Engineer: A tryptophan sits on a helix at the binding site of this target, an AMP-binding enzyme C-terminal domain-containing protein from Bradyrhizobium.

The target sequence is MKGSIRRRGENVSSWEVEQVLLKHQAIAACAIYPLPSELGEDEVAAAVQLEPGQALDPVEIISHCEGKMAYFAIPRFVRIVTEMQLTENGKIRKVALREAGKTPDTWDRDAVGYKLRP

The starting 68-residue minibinder is GQSPDEEENAKFYSGPEYDALQRYQAKRLILRREYYRDLRRYRAAGKLSPAMAAYLMAKYRRLIAAVQ

Here is the predicted structure of the unmutated complex.
Amino acid sequence: MKGSIRRRGENVSSWEVEQVLLKHQAIAACAIYPLPSELGEDEVAAAVQLEPGQALDPVEIISHCEGKMAYFAIPRFVRIVTEMQLTENGKIRKVALREAGKTPDTWDRDAVGYKLRP
Amino acid sequence: GQSPDEEENAKFYSGPEYDALQRYQAKRLILRREYYRDLRRYRAAGKLSPAMAAYLMAKYRRLIAAVQ
Repeated sequence: MKGSIRRRGENVSSWEVEQVLLKHQAIAACAIYPLPSELGEDEVAAAVQLEPGQALDPVEIISHCEGKMAYFAIPRFVRIVTEMQLTENGKIRKVALREAGKTPDTWDRDAVGYKLRP
Repeated sequence: GQSPDEEENAKFYSGPEYDALQRYQAKRLILRREYYRDLRRYRAAGKLSPAMAAYLMAKYRRLIAAVQ
């Protein structure tokens, strides 16, 4: 199941979500990765690095996704990161993001009560 | 062969469309890092005038626009 996140019985393509995010002019790079919830089930997480001089908050990132993908694919967790690590072959190091887990700078859509539009 | 880091990434993500998107993102990240490195170097040398800062940003924007 490569490039896919299993979220509550649904398969989420990280590639498809990343494509939607990258259409936002303020986003320089992003990575979609699985992050277990407090119940141990995987949720969709997004790490986002912004273009120089740009600002977005996580709510704006979620709002950008609404209406462009299935509701279950829209990230629950969002991190605005200052750096994205690359592997020796120049790919984004998603393993490092997953291993860091729910860091203090990880915004949680559920914790703030944000309701996705129907 | 693949390095250990690439082997781990391959377990999560593979295929030509995924690889192309990863290469696209990596090129943009490298350009962004070079932009900030240039800013730091000119600032440390006392040569980061407003004109030089505008030049470096314009160069960055042109290079980013050309990434495929």

How do they meet?

Analyst: The binder's second helix runs from that residue, target Trp15, toward target Pro52. Its first helix lies near target Asn89 to Val95, and its third reaches target Glu51. All structures and binding effects here are computed estimates that only experiments could confirm. Each round changes the binder and is compared with the reference, the best design so far.

Engineer: Take Gln25 to Asn with Tyr35 to Phe. Gln25 lies against target Leu22 and Ile92 and hydrogen-bonds to the Cys30 backbone; Tyr35 rests on target Pro52. Does this hurt binding?

Analyst: Yes, it is predicted to. Phe35 keeps the proline contact, but Asn25 only grazes target Leu22. Being one carbon shorter, it probably cannot reach the backbone, though the two changes aren't separated.

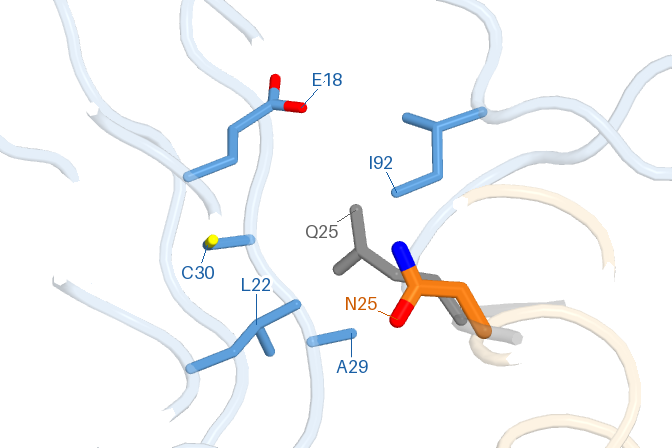
Gln25 to Asn near target Leu22, Cys30 and Ile92, with the old side chain gray, the new one orange and target residues blue. Each close-up shows one of several predicted models, with close polar atoms joined by dashes; the text follows the consensus of the predictions, so the two can differ.

Engineer: Next come Glu17 to Asn, Tyr18 to Phe and Leu21 to Tyr. Glu17 touches target Trp15 and bonds to it through its backbone, Tyr18 skims it, and Leu21 covers target Trp15, Gln19 and Leu22. The effect?

Analyst: Negative, as modelled. Phe18 settles on the tryptophan and Tyr21 adds target Glu18, but Asn17 loses steady contact. That loss or the bulk at 21 may be responsible.

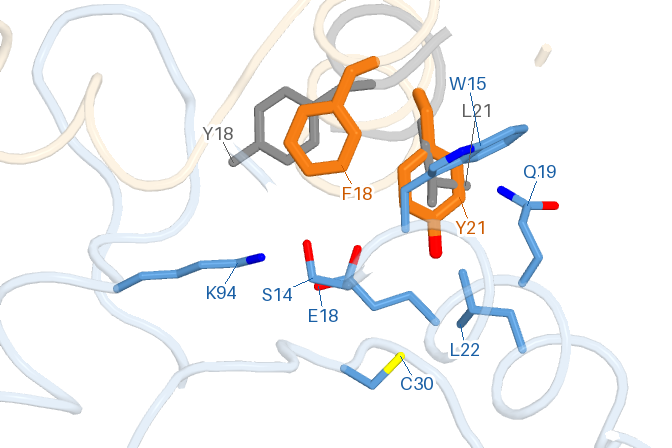
Leu21 to Tyr and Tyr18 to Phe around target Trp15, Glu18 and Leu22.

Engineer: Now Glu6 to Thr, Gln22 to Glu and Arg33 to Val. Glu6 hydrogen-bonds to target Asn89, and Gln22 brushes target Glu18. Arg33 engages target Glu83, Leu86 and the Met84 backbone. Is recognition compromised?

Analyst: Yes, in the prediction. Thr6 shifts to target Glu88, Glu22 puts negative charge beside target Glu18, and Val33 loses the salt bridge and everything else arginine held. Repulsion and lost reach could both contribute.

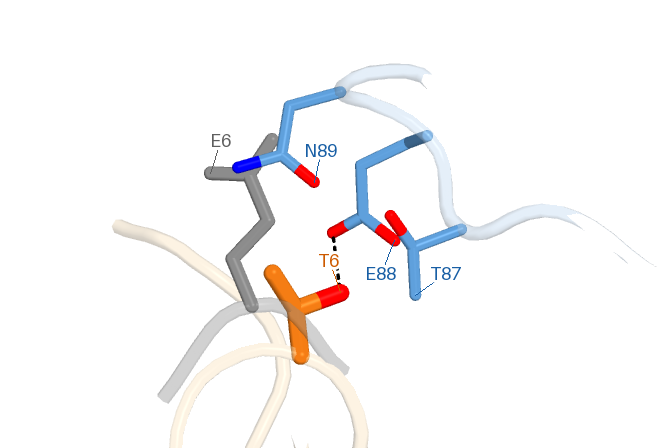
Glu6 to Thr beside target Thr87, Glu88 and Asn89.

Engineer: Glu6 to Asp alone, shortening that partner of target Asn89: good idea or bad?

Analyst: Neither; predicted binding holds steady. Asp6 keeps one hydrogen bond to target Asn89, which suggests the longer side chain's extra contacts matter little.

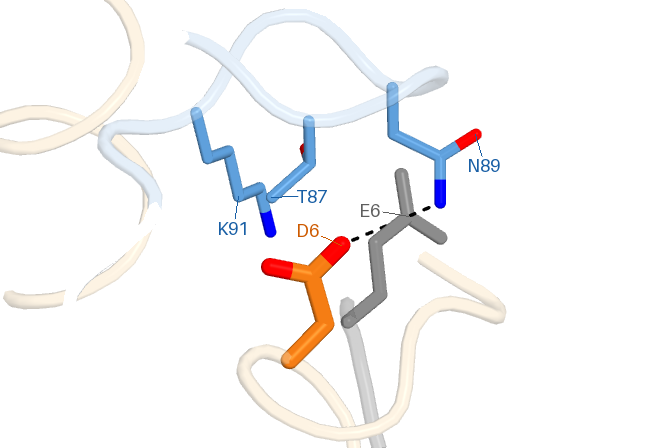
Glu6 to Asp near target Asn89, with the old binder laid onto the new pose.

Engineer: Consider Gln22 to Asp with Ile30 to Trp. Gln22 lightly touches target Glu18 and the Lys91 loop, and Ile30 grazes target Leu86. Does binding suffer?

Analyst: Yes, predicted binding falls sharply, and the binder can't be placed reliably. An acid near target Glu18 or an oversized ring might be the cause, but there are no trustworthy contacts to check.

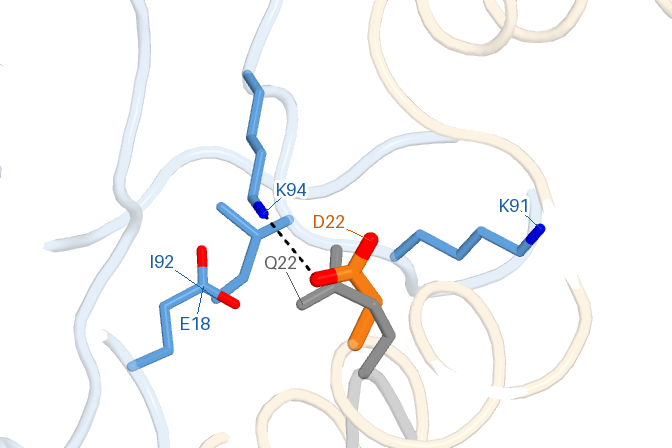
Gln22 to Asp near target Glu18, Lys91 and Ile92.

Engineer: Arg32 lies against target Gln49 and hydrogen-bonds to the Leu50 backbone. What's the effect of Arg32 to Tyr?

Analyst: Strongly negative in the prediction, with no dependable bound arrangement. This change stands alone, so the position matters. Presumably a rigid ring cannot mimic arginine's flexible reach to the backbone.

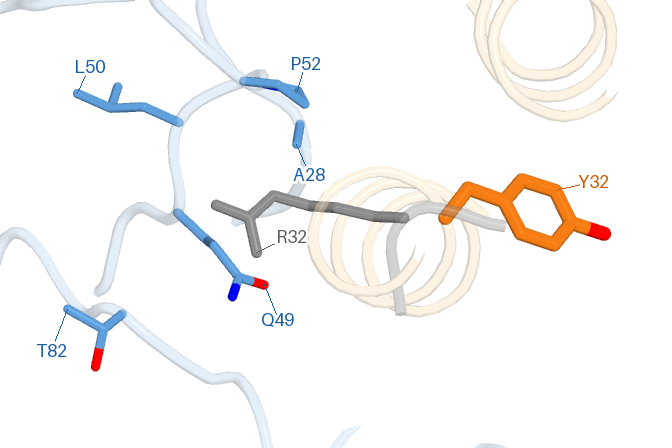
Arg32 to Tyr near target Gln49 and Leu50, with the variant laid onto the earlier design's pose.

Engineer: Asp5 forms a salt bridge with target Arg93. Does Asp5 to Glu compromise recognition?

Analyst: No, predicted recognition is essentially unaffected. Glu5 keeps the bridge and also touches target Val95. Either acid seems to suit that arginine.

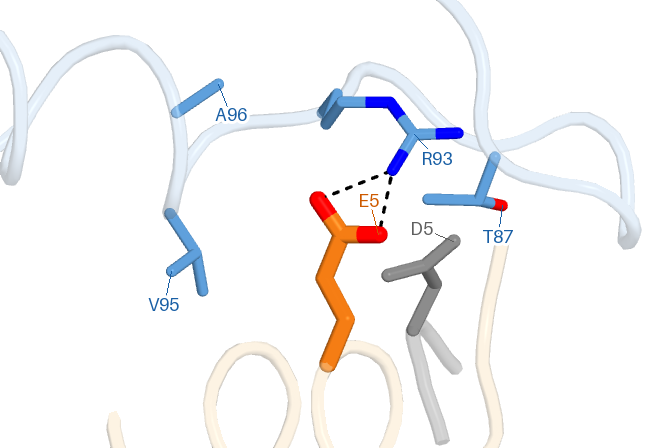
Asp5 to Glu beside target Arg93 and Val95.

Engineer: Glu17 to Lys reverses the charge of a residue lying on target Trp15. Good idea or bad?

Analyst: Good idea: predicted affinity rises, and this becomes the reference. Lys17 keeps the same packing and backbone hydrogen bond, so its contacts don't explain the gain. Positive charge may suit the aromatic ring or nearby target Glu18.

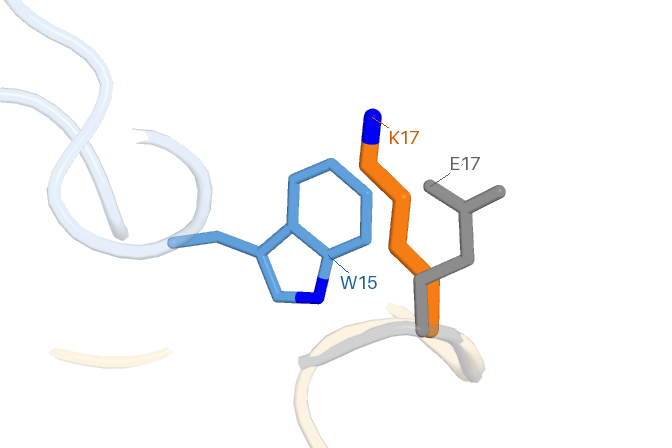
Glu17 to Lys beside target Trp15.

Engineer: Then Ile30 to Glu with Ile64 to Lys. Ile30 now has no steady target contact, and Ile64 just brushes target Glu51. Do they hurt binding?

Analyst: No, they are predicted to help, and both join the reference. Glu30 makes no steady contact either, while Lys64 forms a salt bridge with target Glu51. That charge pair is the likelier cause, though it isn't isolated.

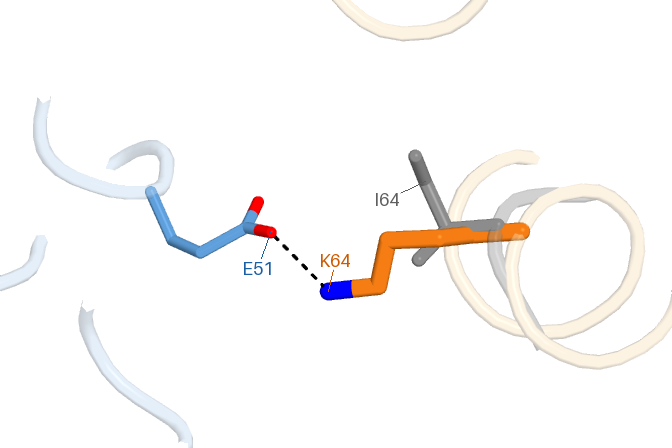
Ile64 to Lys beside target Glu51.

Engineer: Next, Asn9 to Asp and Tyr36 to Arg. Asn9 hydrogen-bonds to the target backbone at Ile92, Lys94 and Val95, and Tyr36 rests on target Pro52. In a word?

Analyst: Negative, as computed. Asp9 keeps the bonds to target Lys94 and Val95 but loses Ile92. Arg36 leaves the proline for a salt bridge with target Glu83, which may be a poor trade for ring packing.

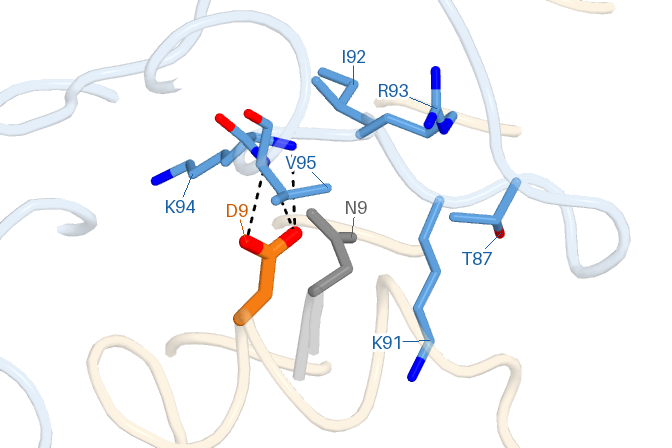
Asn9 to Asp near target Ile92, Lys94 and Val95.

Engineer: Take Ser14 to Gln, Gln22 to Trp and Arg32 to Lys. Ser14 bonds to the target Lys2 backbone, Gln22 now bonds to target Glu18, and Arg32 touches target Gln49, Leu50 and Pro52. Is recognition compromised?

Analyst: Yes, severely, in the prediction. Gln14 moves to target Met1, Trp22 lies on target Asn89 to Lys91, and Lys32 keeps its backbone bond but loses target Gln49. Binder Asp19 also loses its salt bridge to target Lys91, perhaps disturbed by the tryptophan. No one change can be singled out.

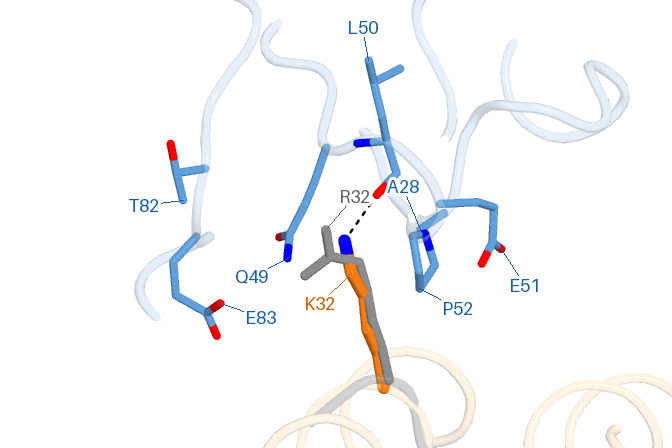
Arg32 to Lys near target Gln49, Leu50 and Pro52.

Engineer: Gln22 touches target Lys91 as well as bonding to Glu18. Gln22 to Met alone: good idea or bad?

Analyst: Bad idea; predicted binding drops. Met22 keeps the lysine contact but loses the hydrogen bond. With similar lengths, the difference probably lies in glutamine's amide suiting these polar surroundings.

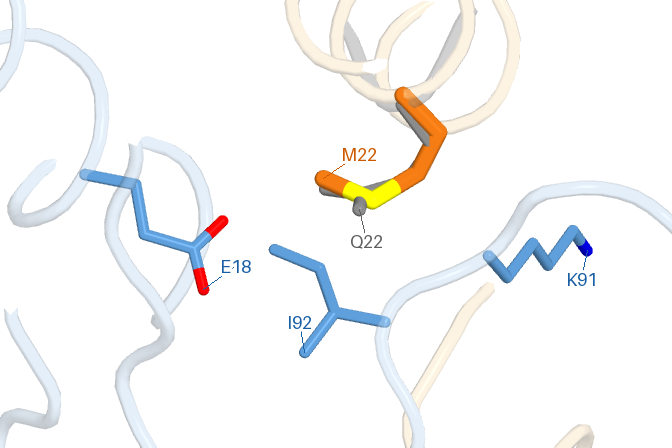
Gln22 to Met near target Glu18 and Lys91.

Engineer: Lys27 has no steady contact with the target. Does Lys27 to Arg hurt binding?

Analyst: No, predicted binding is essentially unchanged. Arg27 also stays clear, so keeping the charge there likely alters little.

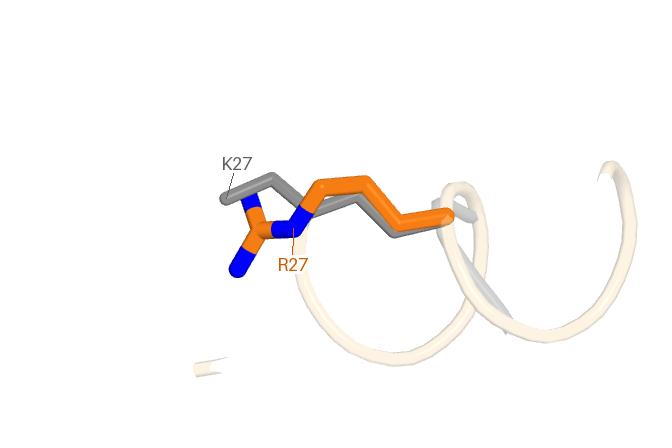
Lys27 to Arg, with no target residue close enough to be drawn.

Engineer: Leu21 sits on target Trp15, Gln19 and Leu22. What's the effect of Leu21 to Phe?

Analyst: Negative, as modelled. Phe21 adds target Glu18, but binder Lys17 loses its backbone bond to target Trp15. The ring may crowd its neighbors, which would also fit the earlier tyrosine result.

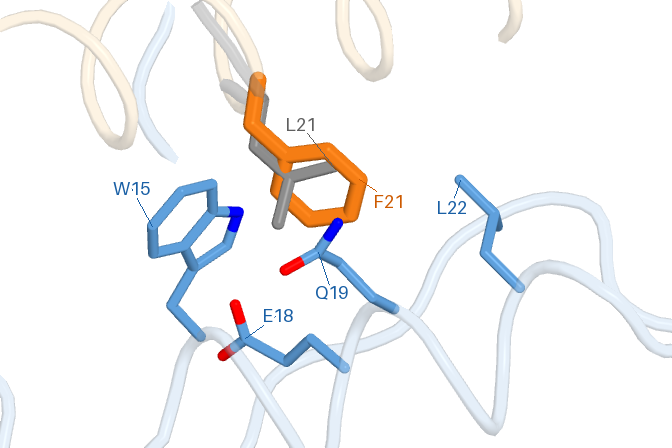
Leu21 to Phe among target Trp15, Glu18, Gln19 and Leu22.

Engineer: Arg28 bonds to the backbone of target Ile27 and Ala28 and pairs with target Glu51. Does Arg28 to Lys compromise recognition?

Analyst: Yes, predicted recognition weakens. Lys28 loses all those interactions and only skims target Leu22 and Ala28. Charge alone seems insufficient: arginine's broad guanidinium can serve several partners at once.

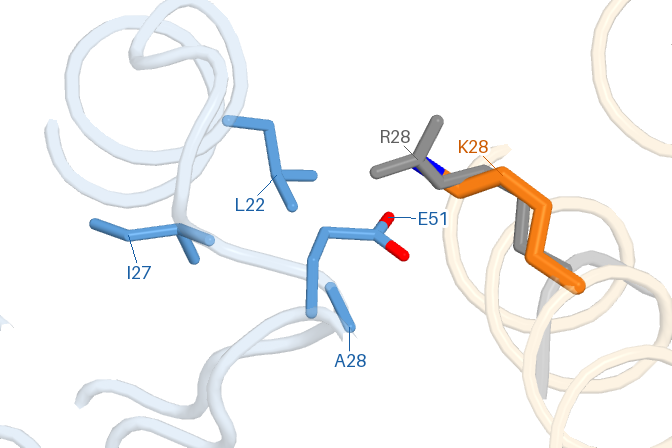
Arg28 to Lys near target Ile27, Ala28 and Glu51.

Engineer: Now Lys11 to Phe, Ser14 to Glu and Lys64 to Met. Lys11 grazes target Lys2 and Gly3, Ser14 holds the target Lys2 backbone, and Lys64 pairs with target Glu51. Good idea or bad?

Analyst: Bad idea; expected binding falls. Phe11 finds no steady partner, Glu14 switches to target Ser13, and Met64 cannot form the salt bridge. That fits a useful role for Lys64 without proving it.

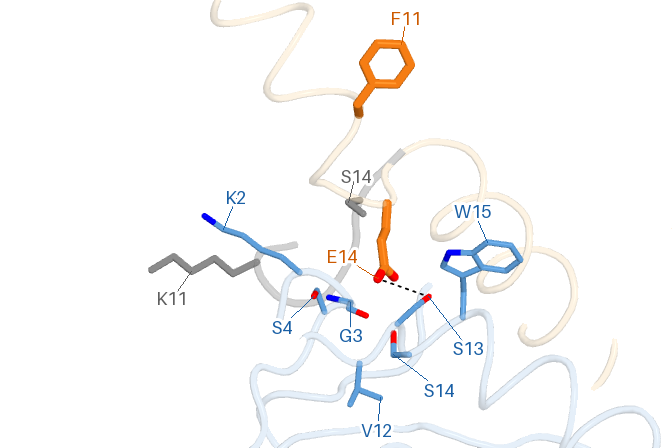
Ser14 to Glu and Lys11 to Phe near target Lys2, Gly3 and Ser13.

Engineer: Consider Glu8 to Leu, Gln22 to Tyr and Tyr36 to Trp. The old residues touch target Val95, Glu18 with Lys91, and Pro52, respectively. Does binding suffer?

Analyst: Yes, it is predicted to. Leu8 hardly reaches the valine, Tyr22 hydrogen-bonds to target Glu18 and Lys94, and Trp36 stays on the proline. Binder Tyr18 and Leu21 lose some packing, so added bulk may offset the polar bonds.

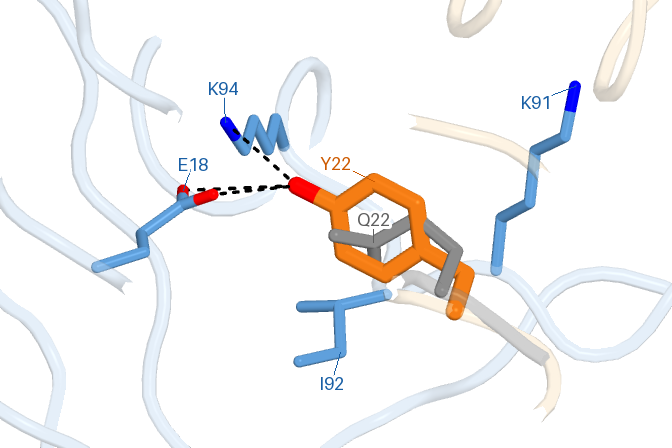
Gln22 to Tyr near target Glu18, Lys91 and Lys94.

Engineer: Then Asn9 to Asp, Lys11 to Arg and Met57 to Leu. Asn9 holds the target backbone around Lys94, Lys11 grazes target Gly3, and Met57 rests on target Pro52. The effect?

Analyst: Positive in the prediction, so all three enter the reference. Asp9 and Leu57 touch the target only lightly. Arg11 makes a backbone-to-backbone bond with target Gly3, despite approaching the like charge of target Arg98, which binder Glu8 now contacts. The first helix may sit differently, but the contacts don't clearly explain the gain. Asp9 also appeared in a weaker design, so its own effect is unresolved.

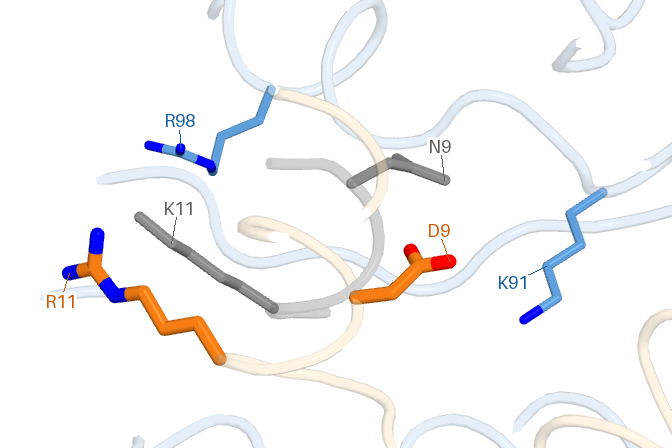
Asn9 to Asp and Lys11 to Arg near target Lys91 and Arg98, with the old binder laid onto the new pose.

Engineer: Which design is best overall?

Analyst: That last one, predicted to bind far better than the start, with a confidently modelled interface. It carries Asp9, Arg11, Lys17, Glu30, Leu57 and Lys64.

Its sequence is GQSPDEEEDARFYSGPKYDALQRYQAKRLELRREYYRDLRRYRAAGKLSPAMAAYLLAKYRRLKAAVQ

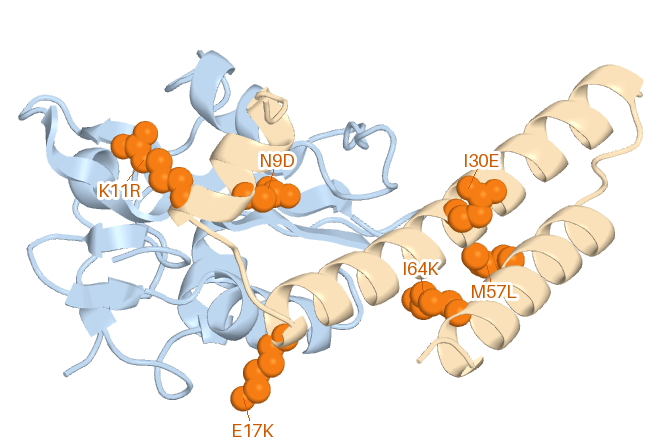
The whole final complex, with the target pale blue, the binder pale orange and side chains that differ from the start as orange spheres.

Engineer: So what does this target want from a binder?

Analyst: The predictions favor a second helix whose long polar side chains reach the target's backbone. Single changes support Arg28 and Arg32, and combined changes suggest Gln25 and Arg33. Around target Trp15, they favor lysine at binder position 17, leucine at 21 and a neutral glutamine at 22.

At the edges, the favored design sets Lys64 against target Glu51, tyrosines against target Pro52, and acids at binder positions 5, 8 and 19 against target Arg93, Arg98 and Lys91. Positions 5, 6 and 27 tolerate conservative swaps.

The predictions argue against rings at 21 or 32, lysine at 28 and methionine at 22. Less certainly, they disfavor acids or large rings at 22 and shorter side chains at 25 and 33.